Mutations in a nanobody modelled against a putative secreted protein from Mycolicibacterium

Target sequence (possibly one domain of the protein): MHTYGIYGQKDYNAWIGKLVCKRLYNNVDHDAFASAKFIGDNLDRHNTTQQNWQFLGAALNYYCPEKRVILDQAAAAQH

Starting nanobody (VHH) sequence: QVQLVESGGGLVQAGGSLRLSCAASGSDFFILAMGWYRQAPGKQRELVATIFLYSSTKYADSVKGRFTISRDNAKNTVYLQMNSLKPEDTAVYYCRHIVVIGRRLTPYWGQGTQVTVSS

Predicted starting complex, target first:
């Protein structure tokens, strides 16, 4: 999965986390599930559901805190 | 599969306090929201309080200022501190978590714990 010679896994993960936010701002991803799918497709495919959603929460919190609302919206839509 | 276990219910006099707990256990799940509902005899189940991942909260109007919801993410546990209890708070209290498992977002419910407030 990793193609970085000079840049470590942290640099790629940071880039993916920033891209999560960019995709939300550009309306490429419209909700938390779309963002989680993007993460699952672009990080380690052996990650568990918990790991991918933890990454989503961290990326939102660190890079685009105003988009954290998509998690609340996903939860609130459940009856 | 996720299991929720409530504890902390009981009998208390009006003006008293109780603290409810609900612990989640299972494999490979992620909790988006934790909350409490209650159902009094002859009434529909109603939302009491919800706490979201980043600690924002929502309360029923009837409990605002008296009840406080909190969560311990390391223990996958939600708490409801109930102060200044009134007889109308008498109900079965259910915890409810909104959980991601696989590709699905599913509500899970506890078994319920009785709270009885005597006048």
């Amino acid at each position: 999965m990793h193609t970085y010679g000079i840049y470590g896994q942290k640099d790629y993960n940071a880039w993916i986390g920033k891209l999560v936010c960019k995709r939300l701002y550009n309306n490429v991803d419209h909700d938390a599930f779309a963002s989680a799918k993007f993460i699952g497709d672009n990080l380690d495919r052996h990650n568990t559901t918990q790991q991918n959603w933890q990454f989503l929460g961290a990326a939102l919190n660190y890079y685009c805190p105003e988009k954290r609302v998509i998690l609340d919206q996903a939860a609130a839509a459940q009856h | 599969q996720v299991q929720l276990v409530e504890s902390g219910g009981g009998l208390v006099q009006a003006g008293g306090s109780l603290r409810l707990s609900c612990a989640a256990s299972g494999s490979d799940f992620f909790i988006l929201a934790m909350g409490w509902y209650r159902q009094a005899p002859g009434k529909q189940r109603e939302l009491v309080a919800t706490i979201f991942l980043y600690s924002s909260t929502k309360y029923a109007d009837s409990v605002k200022g008296r009840f406080t919801i909190s969560r311990d993410n390391a223990k996958n546990t939600v708490y409801l501190q109930m102060n200044s209890l009134k007889p109308e708070d008498t109900a079965v209290y259910y915890c409810r978590h909104i959980v991601v498992i696989g590709r699905r977002l599913t509500p899970y419910w506890g078994q319920g714990t009785q709270v009885t407030v005597s006048s």

The site is mostly helical. In the starting design, binder CDR1 meets target T48, T49, Q50, W53 and Q54 and reaches L71 and A75. CDR2 lies along target G57, N61, R68, L71, D72 and A75, while CDR3 spans target F33, T49, W53, A74, A75, Q78 and H79. Numbering is sequential along each chain and follows no antibody scheme.

None of these binders has been made or assayed; all structures and binding effects are computed. Each variant is built on and compared with the working design, initially the starting sequence, and its mutations are dropped unless stated otherwise.

F52->K/Y54->D, in CDR2 of the binder, is predicted to strongly disfavor binding. Binder F52 originally rests against target D72 and A75, while binder Y54 hydrogen-bonds to the backbone of target G57 and lies against G57, N61, R68 and L71. The variant yields no reliable binding arrangement. Although the new charges might seem to complement target D72 and R68, they probably cannot replace the surface that the rings cover.

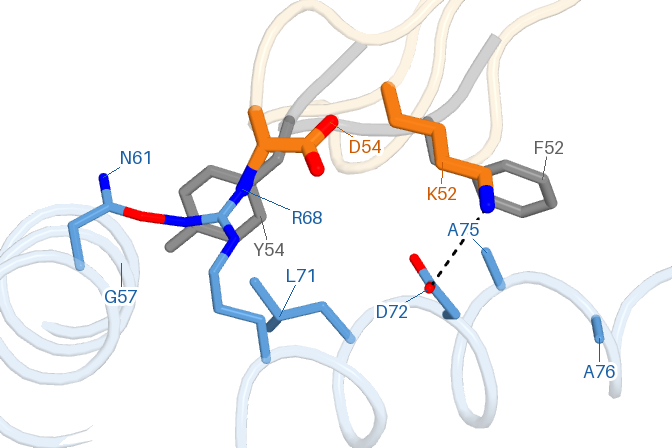
Binder F52->K/Y54->D near target G57, N61, R68, L71, D72 and A75, with old side chains in gray, new ones in orange and target residues in blue. Throughout, dashed lines are the polar contacts of just the one model drawn; the text goes by what most predictions agree on, which may be fewer bonds.

In the calculation, L32->N/Y54->L appears to compromise binding severely. Binder L32, in CDR1, normally touches a nonpolar patch formed by target W53, L71 and A75, where the amide of asparagine would be poorly suited. Leucine at binder position 54 stays hydrophobic but lacks the reach and hydroxyl of tyrosine. The complex cannot be modelled with confidence, and either mutation could be responsible.

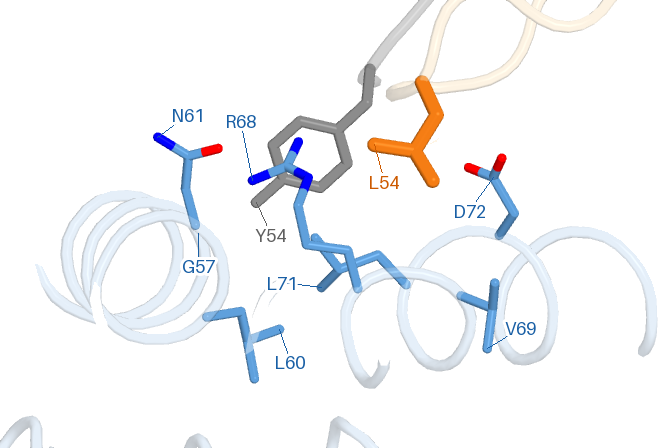
Binder Y54->L near target G57, N61, R68 and L71.

Predicted binding, given L32->F/Y54->R, drops sharply, again with no trustworthy placement of the nanobody. Phenylalanine keeps binder position 32 nonpolar but may be too bulky beside target W53 and L71. Arginine at binder position 54 would bring a positive charge toward target R68.

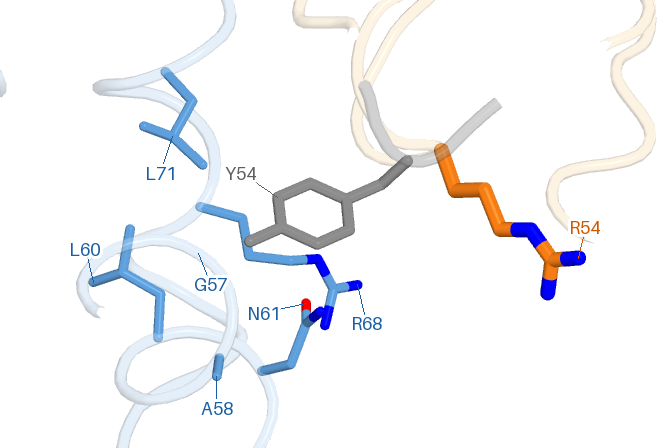
Binder Y54->R near target G57, N61, R68 and L71.

With Y54->R/I98->W applied, binding is predicted to be reduced. Binder R54 gives up the hydrogen bond to target G57, lies along R68, V69 and D72, and forms a salt bridge with D72, but sits close to the like charge of R68. In CDR3, W98 touches target H79 in place of A75 and Q78, which isoleucine contacted. Binder L53 gains contact with target L71, while binder L32 and L105 lose L71 and A74, respectively. The salt bridge seemingly does not offset the repulsion and lost packing.

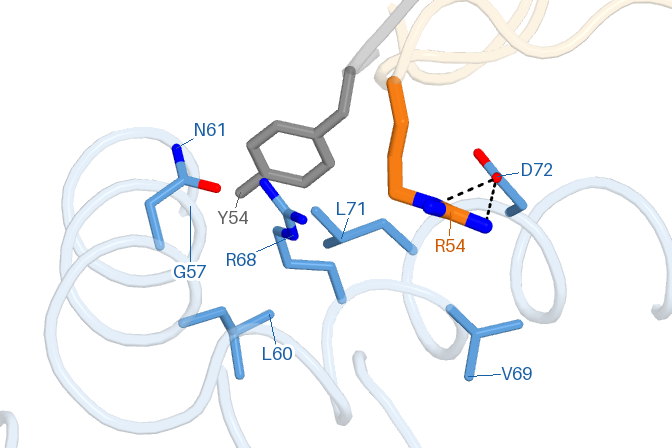
Binder Y54->R near target G57, R68, V69 and D72.

The R96->L/V100->S variant is expected to bind far more loosely. In the working design, binder R96 touches target H79 and hydrogen-bonds to its backbone, and binder V100 sits against target W53. Leucine cannot donate that bond, and serine offers the indole ring little nonpolar surface. No dependable complex emerges, so the relative cost of these CDR3 mutations is unresolved.

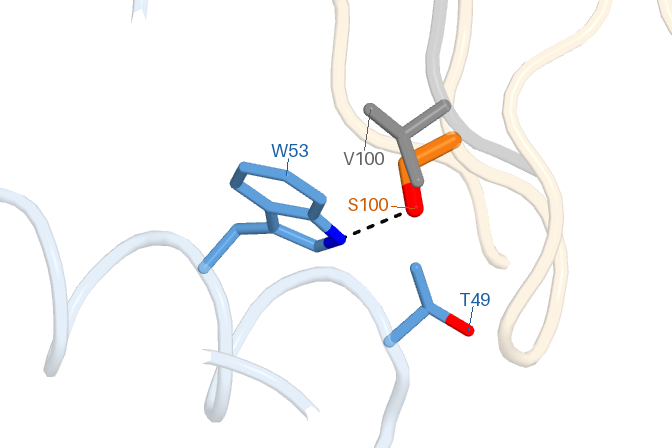
Binder V100->S near target T49 and W53.

Applied to the working design, F29->I/G102->S is predicted to be binding-neutral. Binder position 29 only grazes target Q50 with either side chain. Binder G102 makes a backbone hydrogen bond to target T49, whereas serine retains only a faint contact, which suggests that this bond contributes little.

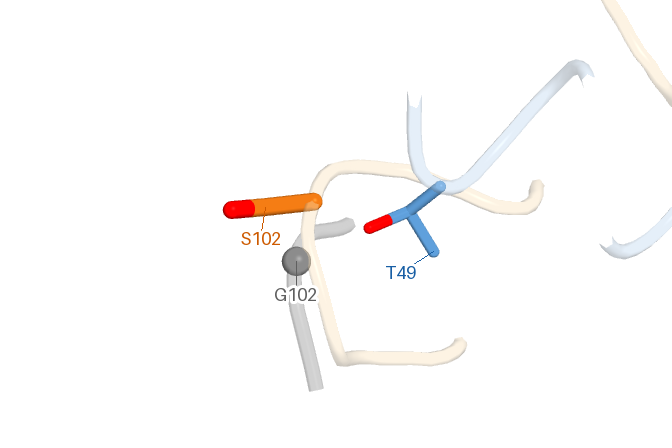
Binder G102->S near target T49.

R103->G/L105->A, in CDR3, favors binding in the model. Binder position 103 is marginal to target F33 both before and after. Binder A105 gives up the contact that leucine made with target A74, but keeps F33 and Q78 and adds a backbone hydrogen bond to Q78. Elsewhere, binder L32 loses target L71. Smaller residues may let the loop settle closer to the helix, although their separate effects are unknown. This variant becomes the working design.

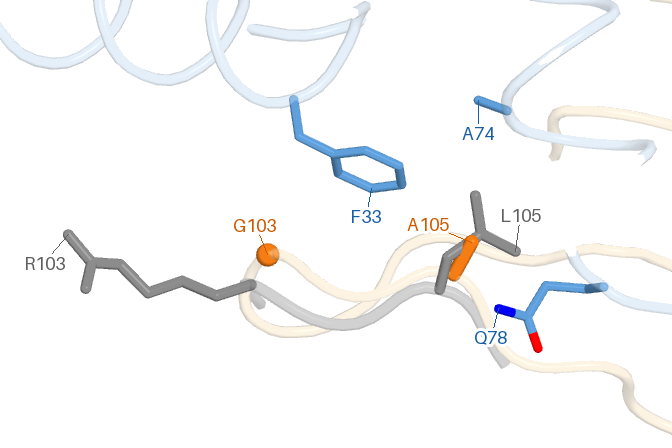
Binder R103->G/L105->A near target F33, A74 and Q78.

By prediction, D28->Q/R104->W compromises binding. Binder D28 sits against target T48 and T49 and hydrogen-bonds to the backbone of T49 and Q50, whereas glutamine keeps only the T48 contact. A short carboxylate is well suited to accepting bonds from exposed amides at the start of a helix, so its loss is the likelier cause. Binder position 104 stays at the fringe of target F33.

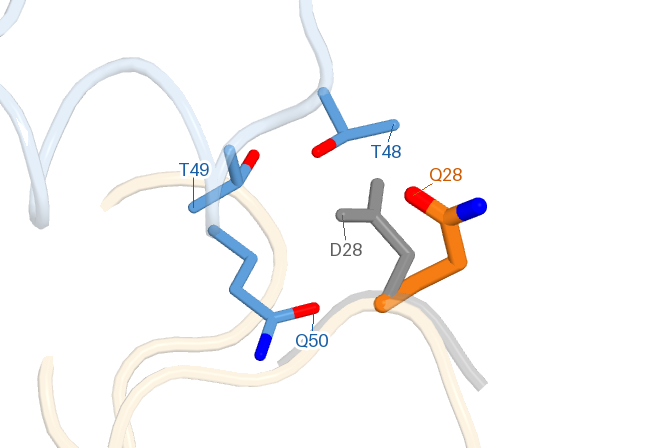
Binder D28->Q near target T48, T49 and Q50.

Computed binding, given F30->Y/I98->H, falls steeply. Binder Y30 keeps the contacts of phenylalanine with target W53 and Q54 and adds Q50. Binder H98 stays against target A75 and hydrogen-bonds to its backbone, but loses Q78. These contacts do not explain so large a decline; one possibility is the cost of burying polar groups where nonpolar side chains sat.

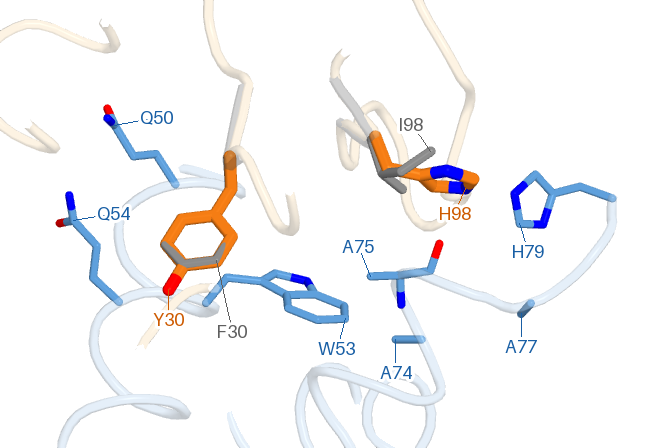
Binder F30->Y/I98->H near target Q50, W53, Q54 and A75.

With S56->R/P107->D applied, predicted binding is enhanced. Serine at binder position 56, in CDR2, scarcely reaches target D72, but the longer, positively charged arginine forms a salt bridge with it. Binder D107 makes firmer contact with target Q78 than proline did. Binder D28 also gains a hydrogen bond to target T49, while binder F52 loses D72 and A75. The salt bridge is a plausible source of the gain, though it is not tested alone. Both mutations enter the working design.

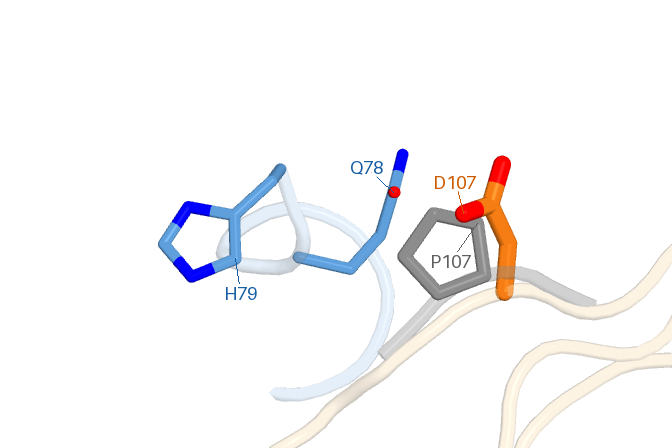
Binder P107->D near target Q78 and H79.

The F29->H/D107->E variant is expected to bind about as well as the working design. Binder H29, like phenylalanine, only brushes target Q50. Glutamate preserves the charge at binder position 107 but loosens the contact with target Q78, which implies that this contact matters little.

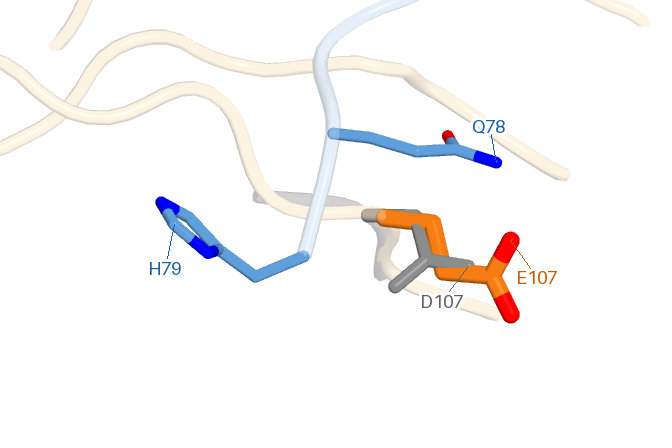
Binder D107->E near target Q78 and H79.

Applied to the working design, L53->A/D107->F is computed to favor binding. Binder position 53 touches target L71 as either leucine or alanine, and binder F107 trades the firmer Q78 contact for glancing ones with target Q78 and H79. Meanwhile, binder F52 regains target D72 and A75. The direct contacts offer little explanation, though a smaller residue at position 53 may let CDR2 seat more comfortably. Both mutations are carried forward.

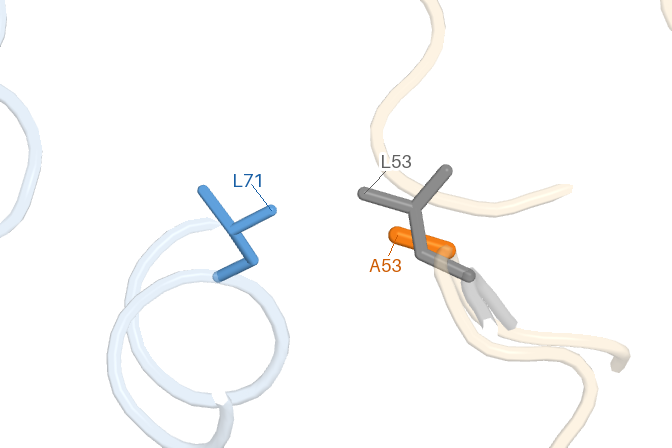
Binder L53->A near target L71.

F52->Y/T106->V is predicted to disfavor binding. Binder Y52 keeps target D72 but loses A75, and binder V106 lacks even the faint contact that threonine had with target Q78. Binder Y54 gains packing against target G57. The added hydroxyl at position 52 may be awkward to accommodate, but the effect cannot be separated from that of the valine.

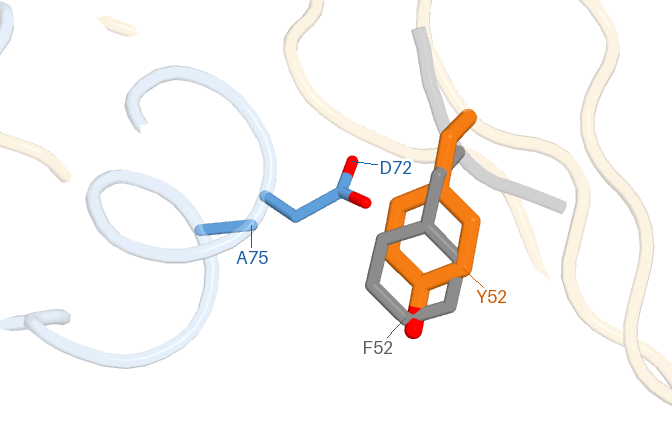
Binder F52->Y near target D72 and A75.

In the model, D28->Y/Y54->F appears to compromise binding. Binder Y28 keeps only target T48, forfeiting the hydrogen bonds of aspartate to T49 and Q50. Binder F54 retains target N61, R68 and L71 and adds packing against G57 and L60, but has no hydroxyl for the G57 backbone. Binder F29 gains a backbone hydrogen bond to target Q50, and binder F30 reaches L71. These additions apparently fail to repay the lost polar interactions, consistent with the earlier replacement of binder D28.

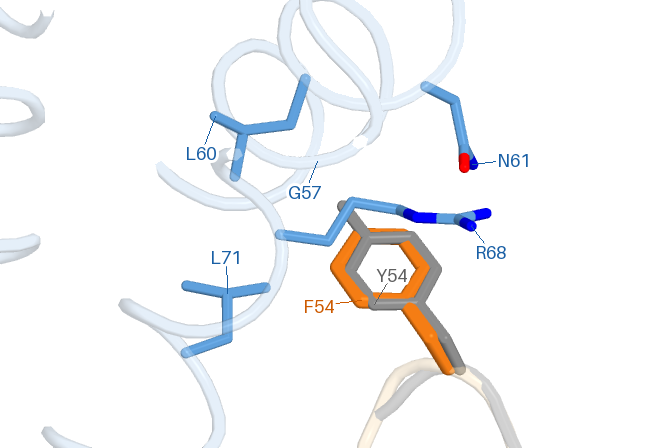
Binder Y54->F near target G57, L60, N61, R68 and L71.

Predicted binding, given L32->P/Y54->Q, drops drastically, and no credible bound structure is obtained. Binder L32 at this stage contacts target W53, A74 and A75; proline would shorten its reach and constrain the CDR1 backbone. Glutamine at binder position 54 can form hydrogen bonds but has no ring to lay against target N61, R68 and L71.

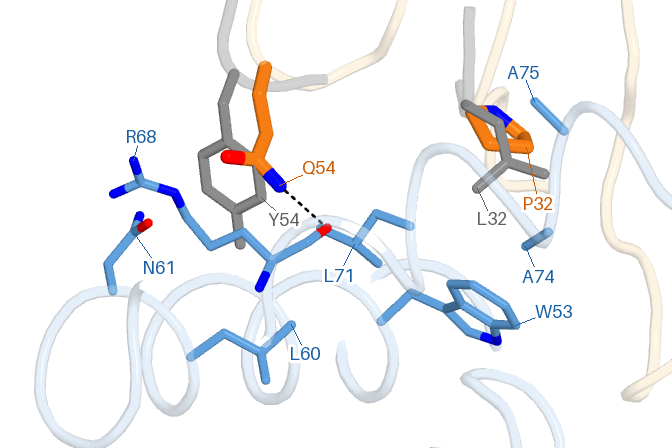
Binder L32->P/Y54->Q near target W53, N61, R68, L71, A74 and A75.

With A33->V/Y54->W applied, binding is expected to be reduced. Binder position 33 remains marginal to target A75. Binder W54 keeps target R68 and L71 but loses N61 and the G57 hydrogen bond. Binder F52 also loses target A75, although binder F30 gains Q50 and binder A105 forms a backbone-to-backbone hydrogen bond with H79. The larger ring probably fits less well than tyrosine.

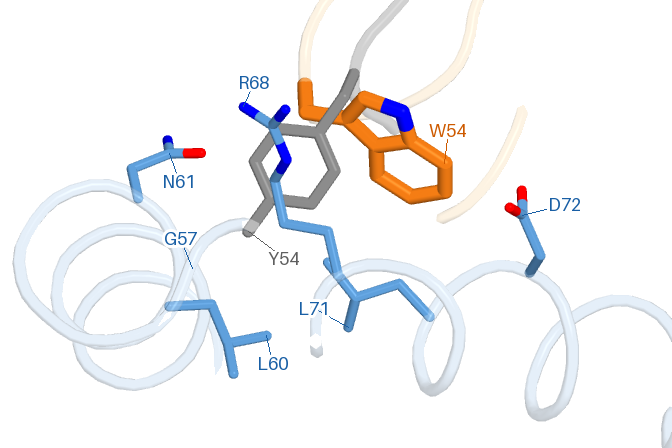
Binder Y54->W near target G57, N61, R68 and L71.

The F30->W/R104->K variant is modelled as binding more loosely. Binder W30 retains target W53 and Q54 and adds Q50, while binder K104, like arginine, only skims target F33. The contacts do not account for the decline. However, tyrosine at binder position 30 also reached target Q50 in an unfavorable variant, hinting that this spot has little room for more than phenylalanine.

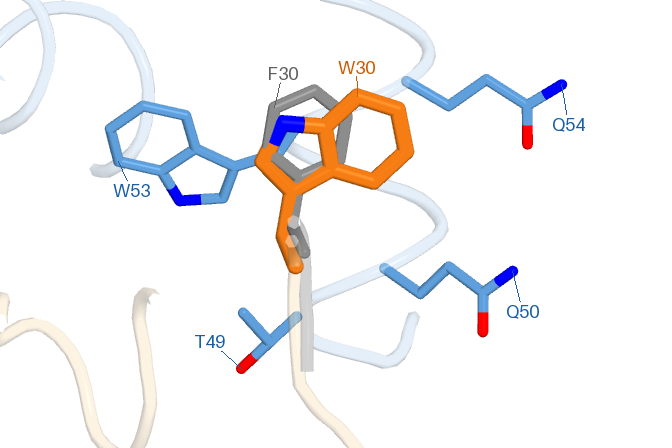
Binder F30->W near target Q50, W53 and Q54.

Applied to the working design, F52->S/F107->Y leaves predicted binding essentially unchanged. Binder S52 loses target A75 and only grazes D72, while binder Y107 makes firmer contact with target Q78. Binder Y54 exchanges its G57 hydrogen bond and N61 contact for packing and a hydrogen bond with target D72. This rearrangement may compensate for the missing ring, and it suggests that the G57 bond is replaceable.

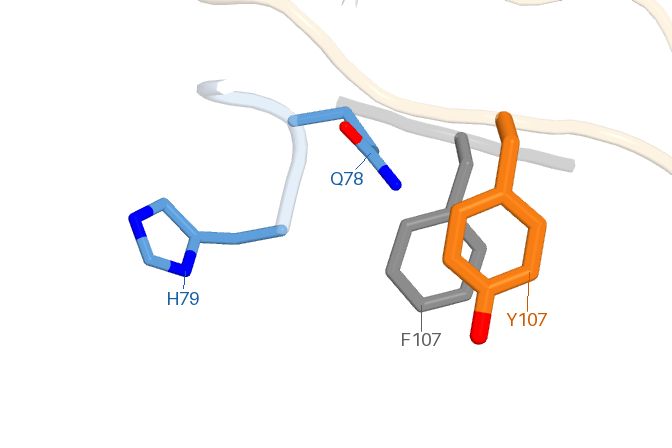
Binder F107->Y near target Q78 and H79.

F52->G/I98->V has a neutral predicted influence on binding. Binder G52 retains only a trace of contact with target D72 and none with A75, and binder V98 keeps target A75 but no longer reaches Q78. Taken with the serine variant, this suggests that position 52 needs no ring, and that position 98 tolerates a smaller branched aliphatic residue.

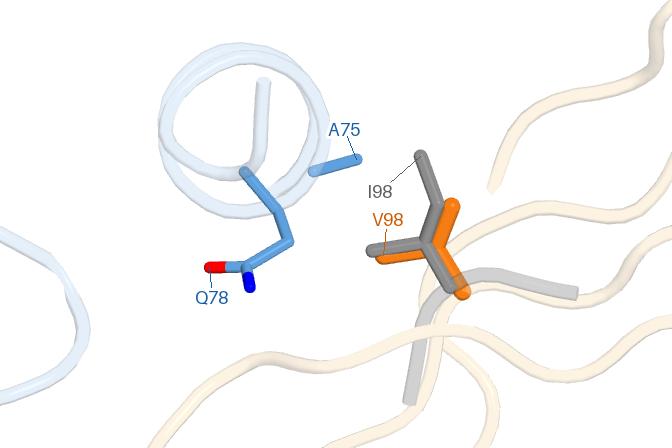
Binder I98->V near target A75 and Q78.

The best design overall carries L53->A/S56->R/R103->G/L105->A/P107->F. It is predicted to bind far better than the starting nanobody, and its interface is modelled with confidence.

Final sequence: QVQLVESGGGLVQAGGSLRLSCAASGSDFFILAMGWYRQAPGKQRELVATIFAYSRTKYADSVKGRFTISRDNAKNTVYLQMNSLKPEDTAVYYCRHIVVIGGRATFYWGQGTQVTVSS

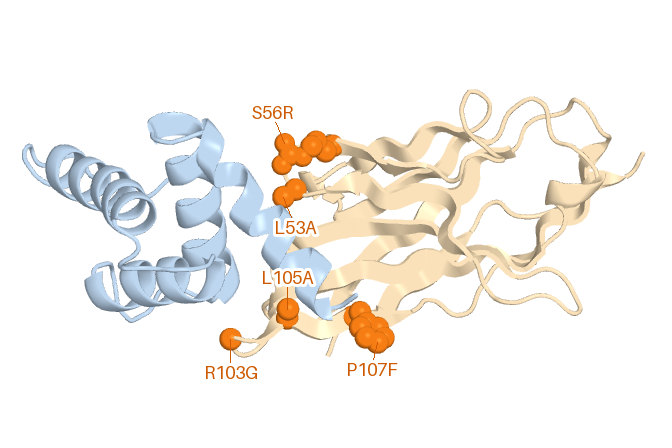
The whole final complex, with the target in pale blue, the binder in pale orange and side chains that differ from the start as orange spheres.

Because every variant changes two positions, preferences for individual residues remain inferences. The predictions favor a nonpolar center, with binder F30 against target W53 and Q54, L32 against W53, A74 and A75, V100 against T49 and W53, and isoleucine or valine at binder position 98 against A75. Around it they favor well-placed polar groups: binder D28 at the backbone of target T49 and Q50, binder Y54 between G57, N61, R68 and L71, and binder R56 paired with D72. Alanine suits binder position 53, beside target L71, and position 105, where the backbone bonds to target Q78. Binder positions 29 and 107 appear permissive, and position 52 accepts phenylalanine or a very small residue.

The predictions argue against replacing binder D28 or Y54, and especially against changing L32 and Y54 together or R96 and V100 together. They also discourage larger rings at binder position 30, histidine or tryptophan at 98, lysine or tyrosine at 52, and a positive charge beside target R68. Additional contacts alone are no assurance of tighter predicted binding.